# Reading a nanobody interface on a YlbF family regulator, one change at a time

The target is a YlbF family regulator from Gammaproteobacteria, possibly one domain of a longer protein. The binder is a nanobody, a single antibody domain that grips its target mostly through three loops, CDR1, CDR2 and CDR3. Residue numbers simply count along each chain as shown.

Target sequence: MTTQVHALIKESPELAQDLQDMCDDDANFARQAAEFAVLAERLAAVQAGNESLSAEDRLLLEQQCSAQQAILLRKLTHPAGGCCGGCGG

Starting nanobody sequence: QVQLQESGGGLVQAGGSLRLSCAASGRTLILSDMGWFRQAPGKEREFVAAVSLITGGTYYADSVKGRFTISRDNAKNTVFLQMNSLKPEDTAVYYCAGGEQPDNPEDSSDFDYWGKGTQVTVSS

Co-folded model of the target and the binder:
């Protein structure tokens, strides 16, 4: 399990296998997951006081993390490819 | 809120090299990716290369892979495109693009900010 995959499943651990499968199969998803992991790590450092940002930049970082996480979780639960009947989801 | 300015274009003979630069200014923290697209006369704009300003990961069109290199400076406000082994078919206007979390960095519609373009002409 890659670092970016670990950061995402911290919030939704029940999706761990689906997450790994999507990263293996979809290069754009893997890219977005890697970006989220870096953003999430930076936000944690800011929240812990190990890095400082202005209030405006901190809000932007929080919004970027939330937005990227939502996109990734949506893709993970509604994968592209039009699976009918037998997909199982 | 973000302005992009390309430079480094020009005329070069086939087999030659050019280095394009794109300087970002304004509220550049909102950008997660920057890239290069190009458009030849009578053709649609096509993807060339992109880099994540967050991870440093790079992505290339198959037609330029091995010949072009995208990079960024440490401040992440400037992106470079080193173009080697240039061919006449590389002739185009090259556009710098910046995106706020593009879904597909190879898709020009996913980029929010664009420069005015710089002409690259490769003579045979």
């Amino acid at each position: 399990m890659t670092t970016q995959v670990h950061a995402l499943i911290k919030e939704s651990p029940e999706l761990a296998q689906d997450l790994q499968d999507m990263c293996d199969d979809d290069a754009n998803f893997a890219r977005q997951a890697a970006e989220f992991a870096v953003l999430a790590e930076r936000l944690a450092a800011v929240q812990a006081g190990n890095e400082s940002l202005s209030a405006e930049d901190r809000l932007l970082l929080e919004q970027q993390c939330s937005a990227q996480q939502a996109i990734l979780l949506r893709k993970l639960t509604h994968p592209a490819g039009g699976c009918c009947g037998g997909c199982g989801g | 809120q973000v302005q992009l300015q390309e430079s480094g274009g020009g005329l070069v003979q086939a087999g030659g090299s050019l280095r394009l630069s794109c300087a970002a200014s304004g509220r550049t923290l909102i950008l997660s990716d920057m890239g290069w697209f190009r458009q030849a006369p009578g053709k649609e704009r096509e993807f060339v290369a992109a880099v994540s300003l967050i991870t440093g990961g790079t992505y290339y069109a198959d037609s330029v892979k091995g010949r072009f290199t995208i990079s960024r400076d440490n401040a992440k406000n400037t992106v470079f495109l080193q173009m080697n082994s240039l061919k006449p078919e590389d002739t185009a206007v090259y556009y710098c693009a910046g995106g706020e979390q593009p879904d597909n960095p190879e898709d020009s519609s996913d980029f929010d900010y664009w420069g005015k373009g710089t002409q690259v002409t490769v003579s045979s």

The structures here are computed, and so are the outcomes: the effect of each change is inferred from how a structure prediction model scores the interface, not from an experiment.

The modelled site lies on helices of the target. One part runs from N28 to L39, and the rest includes E56, D57, L60, Q64, Q68 and K75. It is a mixed surface, with nonpolar spots at A34, V38, L39 and L60 set among charged and polar side chains. In the starting design, CDR1 places L29 and I30 against L60, while D33 forms a salt bridge with the target's R31. CDR2 rests I54 on E35, V38 and L39. CDR3 brings a run of residues, 101 to 105, to Q64, Q68, R31, Q32, N28 and K75.

Each variant below changes the best design so far, and a change is carried forward only if it improves on that design.

## 1. Q to F at position 101

Q101 sits in CDR3. Its side chain hydrogen-bonds to the backbone of the target's Q64 and to Q68. The change replaces this polar side chain with a large aromatic one.

The change is favored by the calculation, and the variant becomes the best design so far. F101 gives up both hydrogen bonds and instead lies against L39, Q64 and Q68. A likely reason is that the aromatic ring covers nonpolar L39, which the glutamine did not touch.

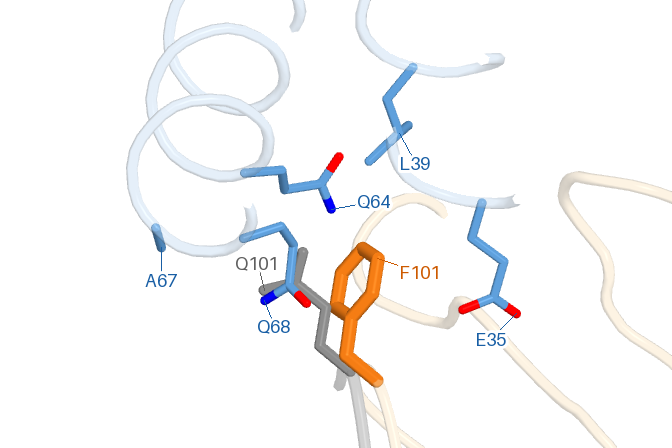
Close-up of Q to F at position 101, with the old side chain in gray, the new one in orange and target residues E35, L39, Q64, A67 and Q68 in blue. Throughout, dashed lines are the polar contacts of just the one model drawn; a bond that most other predictions lack is treated as absent in the text.

## 2. S to A at position 109

S109 is also in CDR3, but it makes no steady contact with the target. Alanine removes its hydroxyl group and leaves a small, nonpolar side chain.

The variant is computed to be neutral, so the design with F101 stays in place. A109 makes no steady contact either, which probably explains why so little changes.

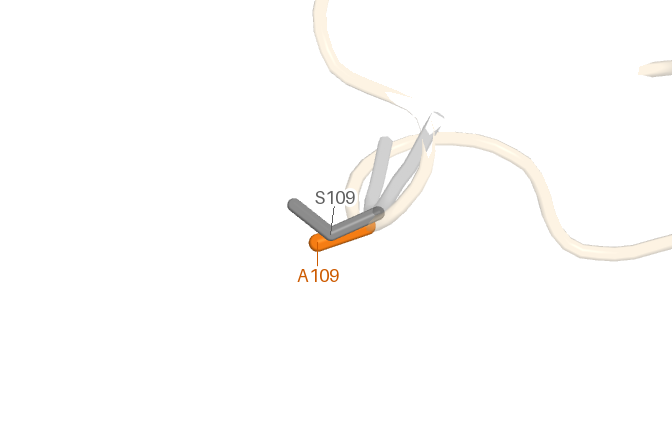
Close-up of S to A at position 109, where no target residue is close enough to be drawn.

## 3. R to E at position 27

In CDR1, R27 forms a salt bridge with the target's E56. Glutamate reverses the charge at this position.

No real gain or loss is predicted, and the change is not kept. The salt bridge disappears, as expected when two negative charges meet, and E27 finds no steady partner. The binder's L29 also stops packing against L60. The score seems to place little weight on these contacts.

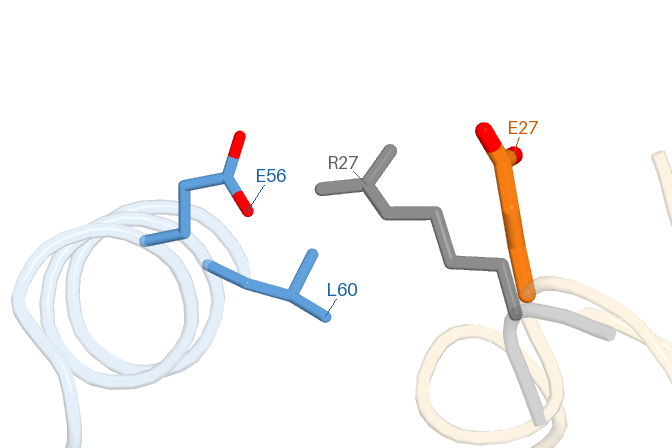
Close-up of R to E at position 27, with target residues E56 and L60.

## 4. I to S at position 30

I30, in CDR1, rests its nonpolar side chain on the target's L60. Serine is smaller and polar.

The calculation rates this variant level with the best design so far, which remains unchanged. S30 only grazes L60 and Q64, and the neighboring L29 loses its packing on L60 as well. Losing nonpolar contact would usually be expected to cost something, so the contacts do not explain the neutral result.

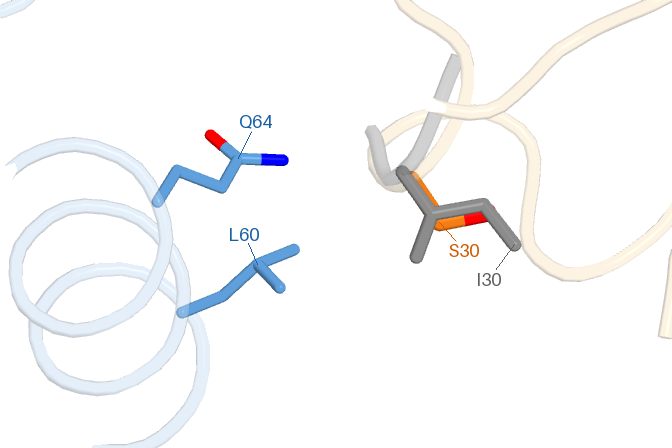
Close-up of I to S at position 30, with target residues L60 and Q64.

## 5. L to T at position 29

L29 is the CDR1 residue next door. Its side chain packs against D57 and L60, and its backbone hydrogen-bonds to Q64. Threonine is shorter and carries a hydroxyl group.

This change is predicted neither to boost nor to diminish binding, and L29 is retained. T29 has only slight contact with D57, L60 and Q64. The smaller side chain plausibly accounts for the weaker packing, but not for the lack of a penalty.

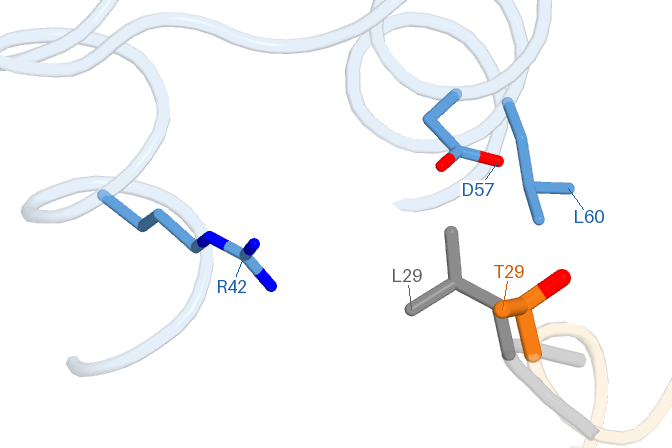
Close-up of L to T at position 29, with target residues R42, D57 and L60.

## 6. L to S at position 29

The same leucine, with the same contacts to D57, L60 and Q64, is now replaced by serine, which is smaller still.

Again the computed effect is close to nothing, and the best design so far keeps its leucine. S29 makes the same faint contacts as threonine did. Two small polar residues give the same answer, suggesting that the leucine side chain adds little to the predicted binding here.

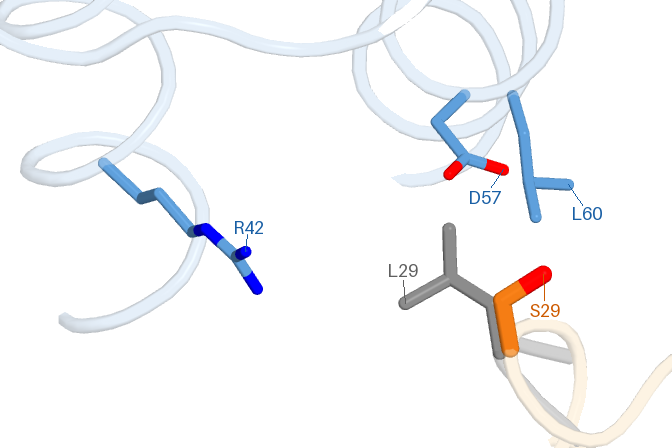
Close-up of L to S at position 29, with target residues R42, D57 and L60.

## 7. I to M at position 54

I54 is in CDR2, where it packs against E35, V38 and L39 of the target. Methionine is also nonpolar, but longer and more flexible.

The variant comes out about even, and isoleucine stays. M54 packs on the same three residues, so one nonpolar side chain appears to stand in for the other. Some contacts shift elsewhere: F101 now also touches E35, and the backbones of I30 and P102 gain hydrogen bonds to Q64 and Q32, while the backbone of L29 loses its own bond to Q64.

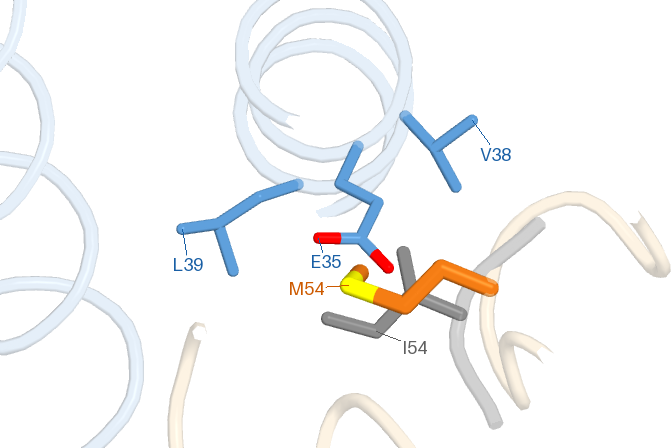
Close-up of I to M at position 54, with target residues E35, V38 and L39.

## 8. D to V at position 103

D103, in CDR3, is rich in contacts. Its side chain hydrogen-bonds to Q32 and forms a salt bridge with K75, while its backbone hydrogen-bonds to R31. Valine is nonpolar and uncharged.

Even so, the change is computed to be neutral, and D103 remains. V103 keeps only the backbone bond to R31, since its side chain can form neither a hydrogen bond nor a salt bridge. Why losing both costs nothing is not clear from the contacts.

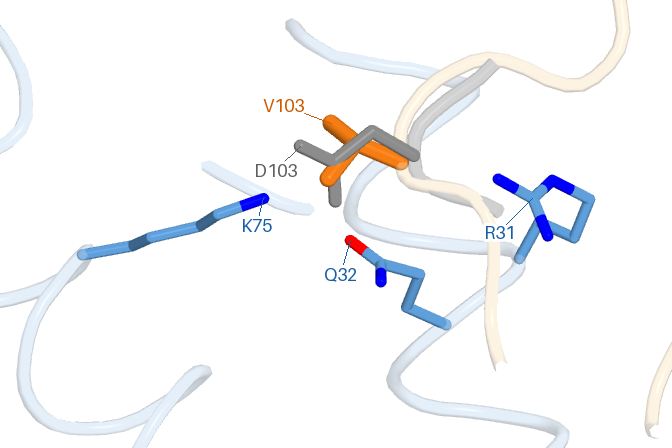
Close-up of D to V at position 103, with target residues R31, Q32 and K75.

## 9. F to M at position 101

This variant returns to position 101, where F101 packs against L39, Q64 and Q68. Methionine is still nonpolar, but it has no aromatic ring.

The change is disfavored by the calculation, and phenylalanine stays. M101 packs only on Q68, and the backbone of L29 loses its hydrogen bond to Q64. The likely reason is that the thinner side chain covers less of the target, leaving L39 and Q64 without this contact.

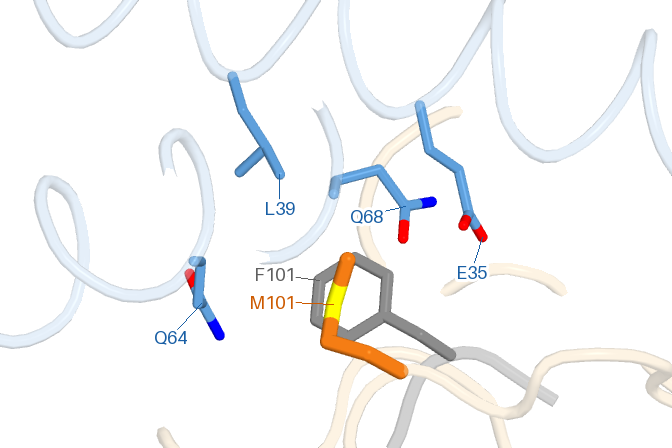
Close-up of F to M at position 101, with target residues E35, L39, Q64 and Q68.

## 10. S to R at position 32

S32 is a small CDR1 residue that has only marginal contact with the target's E35. Arginine is much larger and positively charged.

A large loss is predicted, and the change is dropped. The model no longer settles on a trustworthy placement of the nanobody, so there are no new contacts to interpret. Opposite charges on R32 and E35 might have been expected to attract, so the side chain's bulk is the more plausible problem.

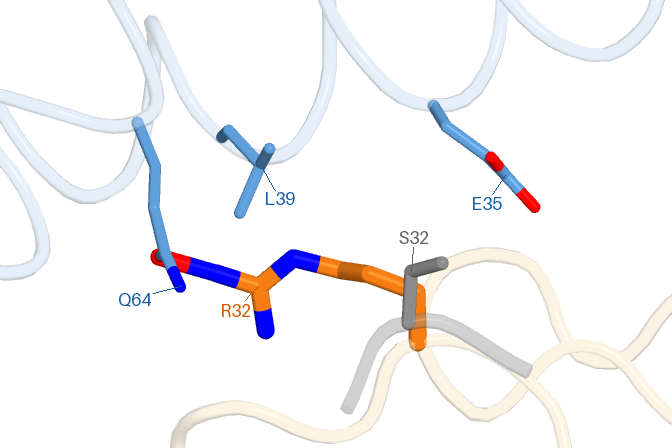
Close-up of S to R at position 32, with target residues E35, L39 and Q64.

## 11. N to Q at position 104

N104, in CDR3, packs against the target's N28. Glutamine carries the same amide group on a side chain one carbon longer.

The calculation sees no meaningful difference, and N104 is kept. Q104 makes only loose contact with N28 and R31. The chemistry is nearly unchanged, which may be why the result is too.

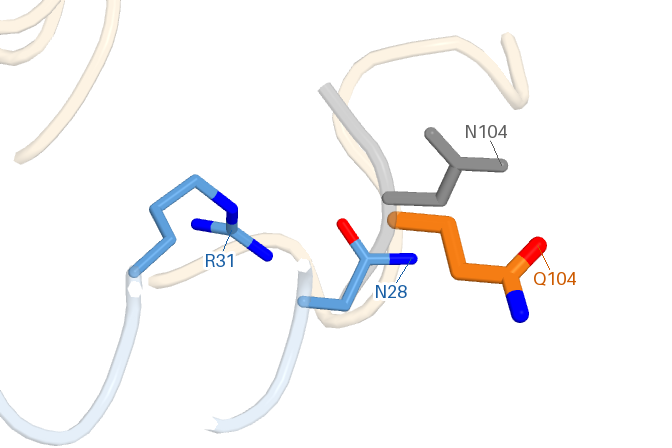
Close-up of N to Q at position 104, with target residues N28 and R31.

## 12. S to D at position 52

S52, in CDR2, hydrogen-bonds to the target's E35. Aspartate puts a negative charge beside a residue that is already negative.

The predicted effect is negligible, and serine stays. D52 still packs on E35 but loses the hydrogen bond, and the two like charges sit close together. That pairing should be unfavorable, so the contacts leave the neutral outcome unexplained.

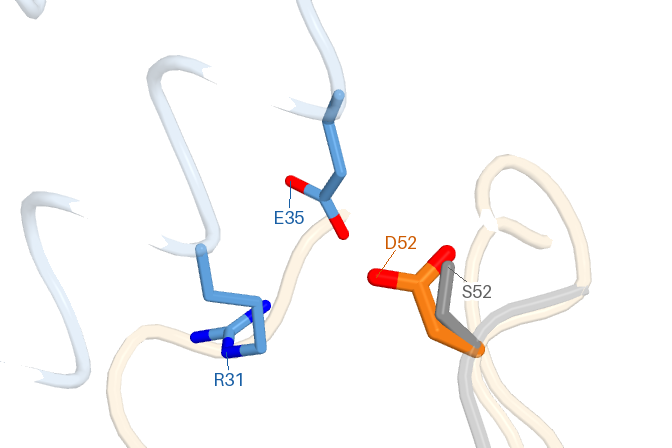
Close-up of S to D at position 52, with target residues R31 and E35.

## 13. I to N at position 54

Position 54 comes up again, with I54 packed on E35, V38 and L39. Asparagine is polar, unlike the methionine tried earlier.

This variant is predicted to diminish binding, and isoleucine holds its place. N54 gains a hydrogen bond to E35 and still packs on V38, but contact with L39 is lost. A polar side chain is probably a poor match for the nonpolar V38 and L39, and the new hydrogen bond does not make up for it.

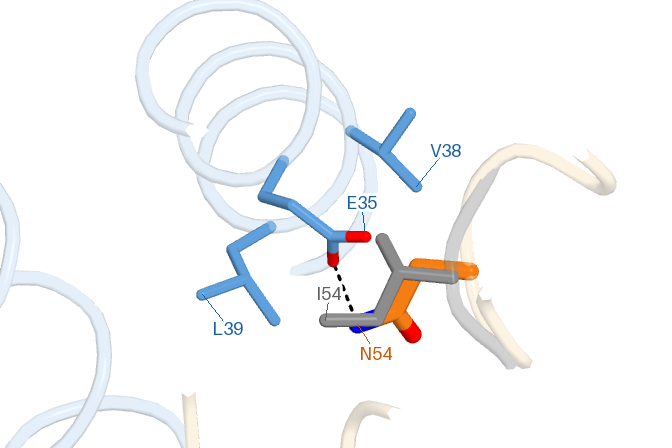
Close-up of I to N at position 54, with target residues E35, V38 and L39.

## 14. R to D at position 27

R27 and its salt bridge with E56 are tested once more, this time with aspartate, a shorter negative residue than glutamate.

The computed result is flat, and arginine remains. As with glutamate, the salt bridge goes, the new residue has no steady contact, and L29 no longer packs on L60. Both variants suggest that the link to E56 matters little to the score.

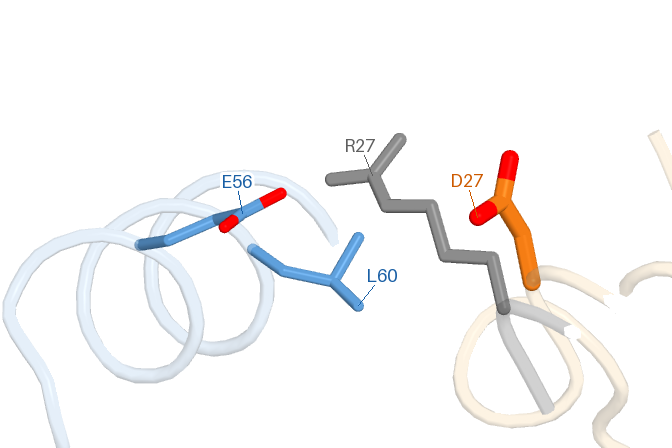
Close-up of R to D at position 27, with target residues E56 and L60.

## 15. P to I at position 105

P105, in CDR3, packs against the target's R31. Isoleucine is also nonpolar, but it lacks proline's rigid ring.

The calculation strongly favors this change, a large predicted gain, and the variant becomes the best design so far. I105 still packs on R31, and its backbone now hydrogen-bonds to N28. Nearby, N104 gains a hydrogen bond to N28 and the backbone of P102 gains one to Q32. In exchange, L29 stops packing on L60 and the backbone of D103 lets go of R31. A plausible reason is that, without proline's ring, the loop can settle into a better fit.

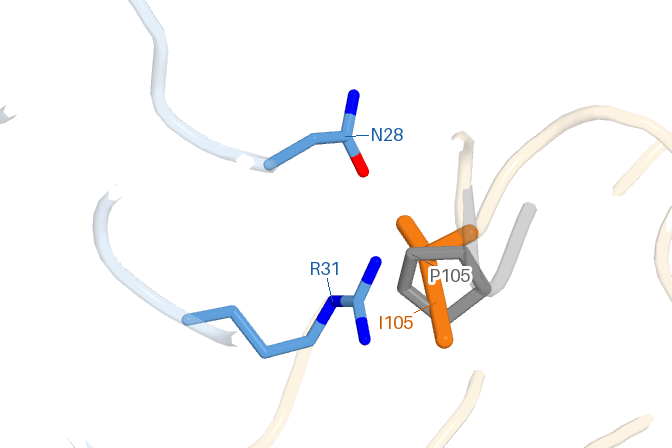
Close-up of P to I at position 105, with target residues N28 and R31.

## 16. D to S at position 103

With I105 in place, D103 still hydrogen-bonds to Q32 and forms its salt bridge with K75. Serine is smaller and uncharged.

The change is computed to make no clear difference, and D103 stays. S103 makes only passing contact with N28, R31, Q32 and K75. As with valine, removing the charge ends the salt bridge at no visible cost.

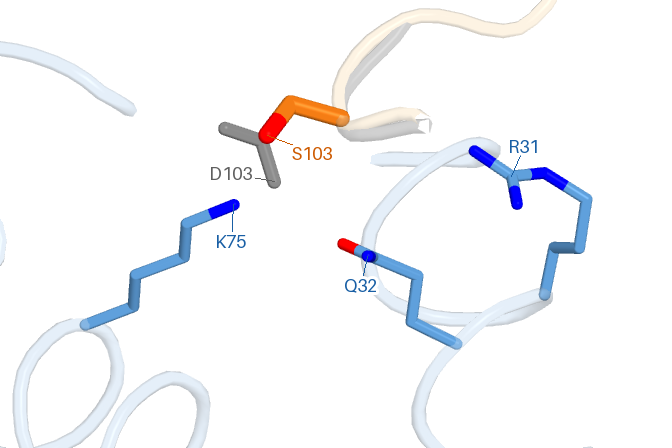
Close-up of D to S at position 103, with target residues R31, Q32 and K75.

## The resulting design

The overall best is the variant from section 15, which carries two changes from the start: Q to F at position 101 and P to I at position 105. Its predicted gain over the starting design is large, and the model is confident in its interface.

Final nanobody sequence: QVQLQESGGGLVQAGGSLRLSCAASGRTLILSDMGWFRQAPGKEREFVAAVSLITGGTYYADSVKGRFTISRDNAKNTVFLQMNSLKPEDTAVYYCAGGEFPDNIEDSSDFDYWGKGTQVTVSS

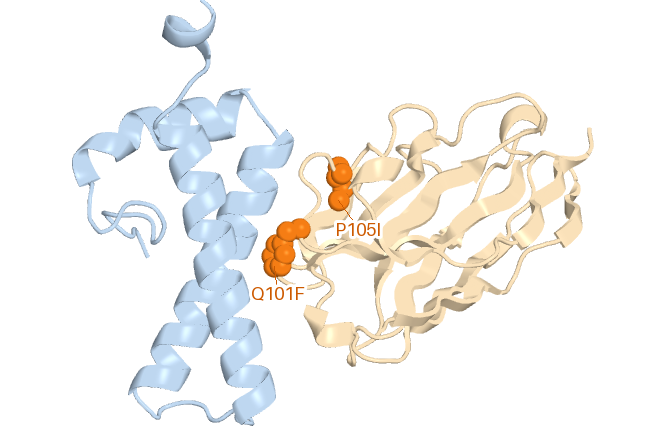
The whole final complex, with the target in pale blue, the nanobody in pale orange, and the changed side chains at positions 101 and 105 as orange spheres.

## What this target wants from a binder

The predictions favor a nonpolar grip on L39 and its surroundings, made from two loops. At position 101, they favor a large aromatic side chain: phenylalanine scores better than both the glutamine it replaced and the methionine tried later. At position 54, they favor a nonpolar side chain: isoleucine and methionine do equally well, while asparagine loses ground despite its hydrogen bond to E35.

Position 105 shows the largest predicted gain. Isoleucine is preferred to proline there, keeping contact with R31 and adding a backbone hydrogen bond to N28. Only this one replacement was tried, and other contacts shifted with it, so the benefit may not belong to the side chain alone.

Position 32 is best left small, since arginine there costs the model its confident placement. Whether a different large residue would do the same is untested.

The other positions look tolerant, including some with textbook contacts. Changes at 27, 29, 30, 52, 103, 104 and 109 are all computed to be neutral, even where salt bridges to E56 or K75 disappear. Each was tested alone, so they may not be as harmless in combination. For this site, the predictions favor shape and nonpolar cover near L39 and a well-fitted CDR3 near N28 and R31 over adding more charge.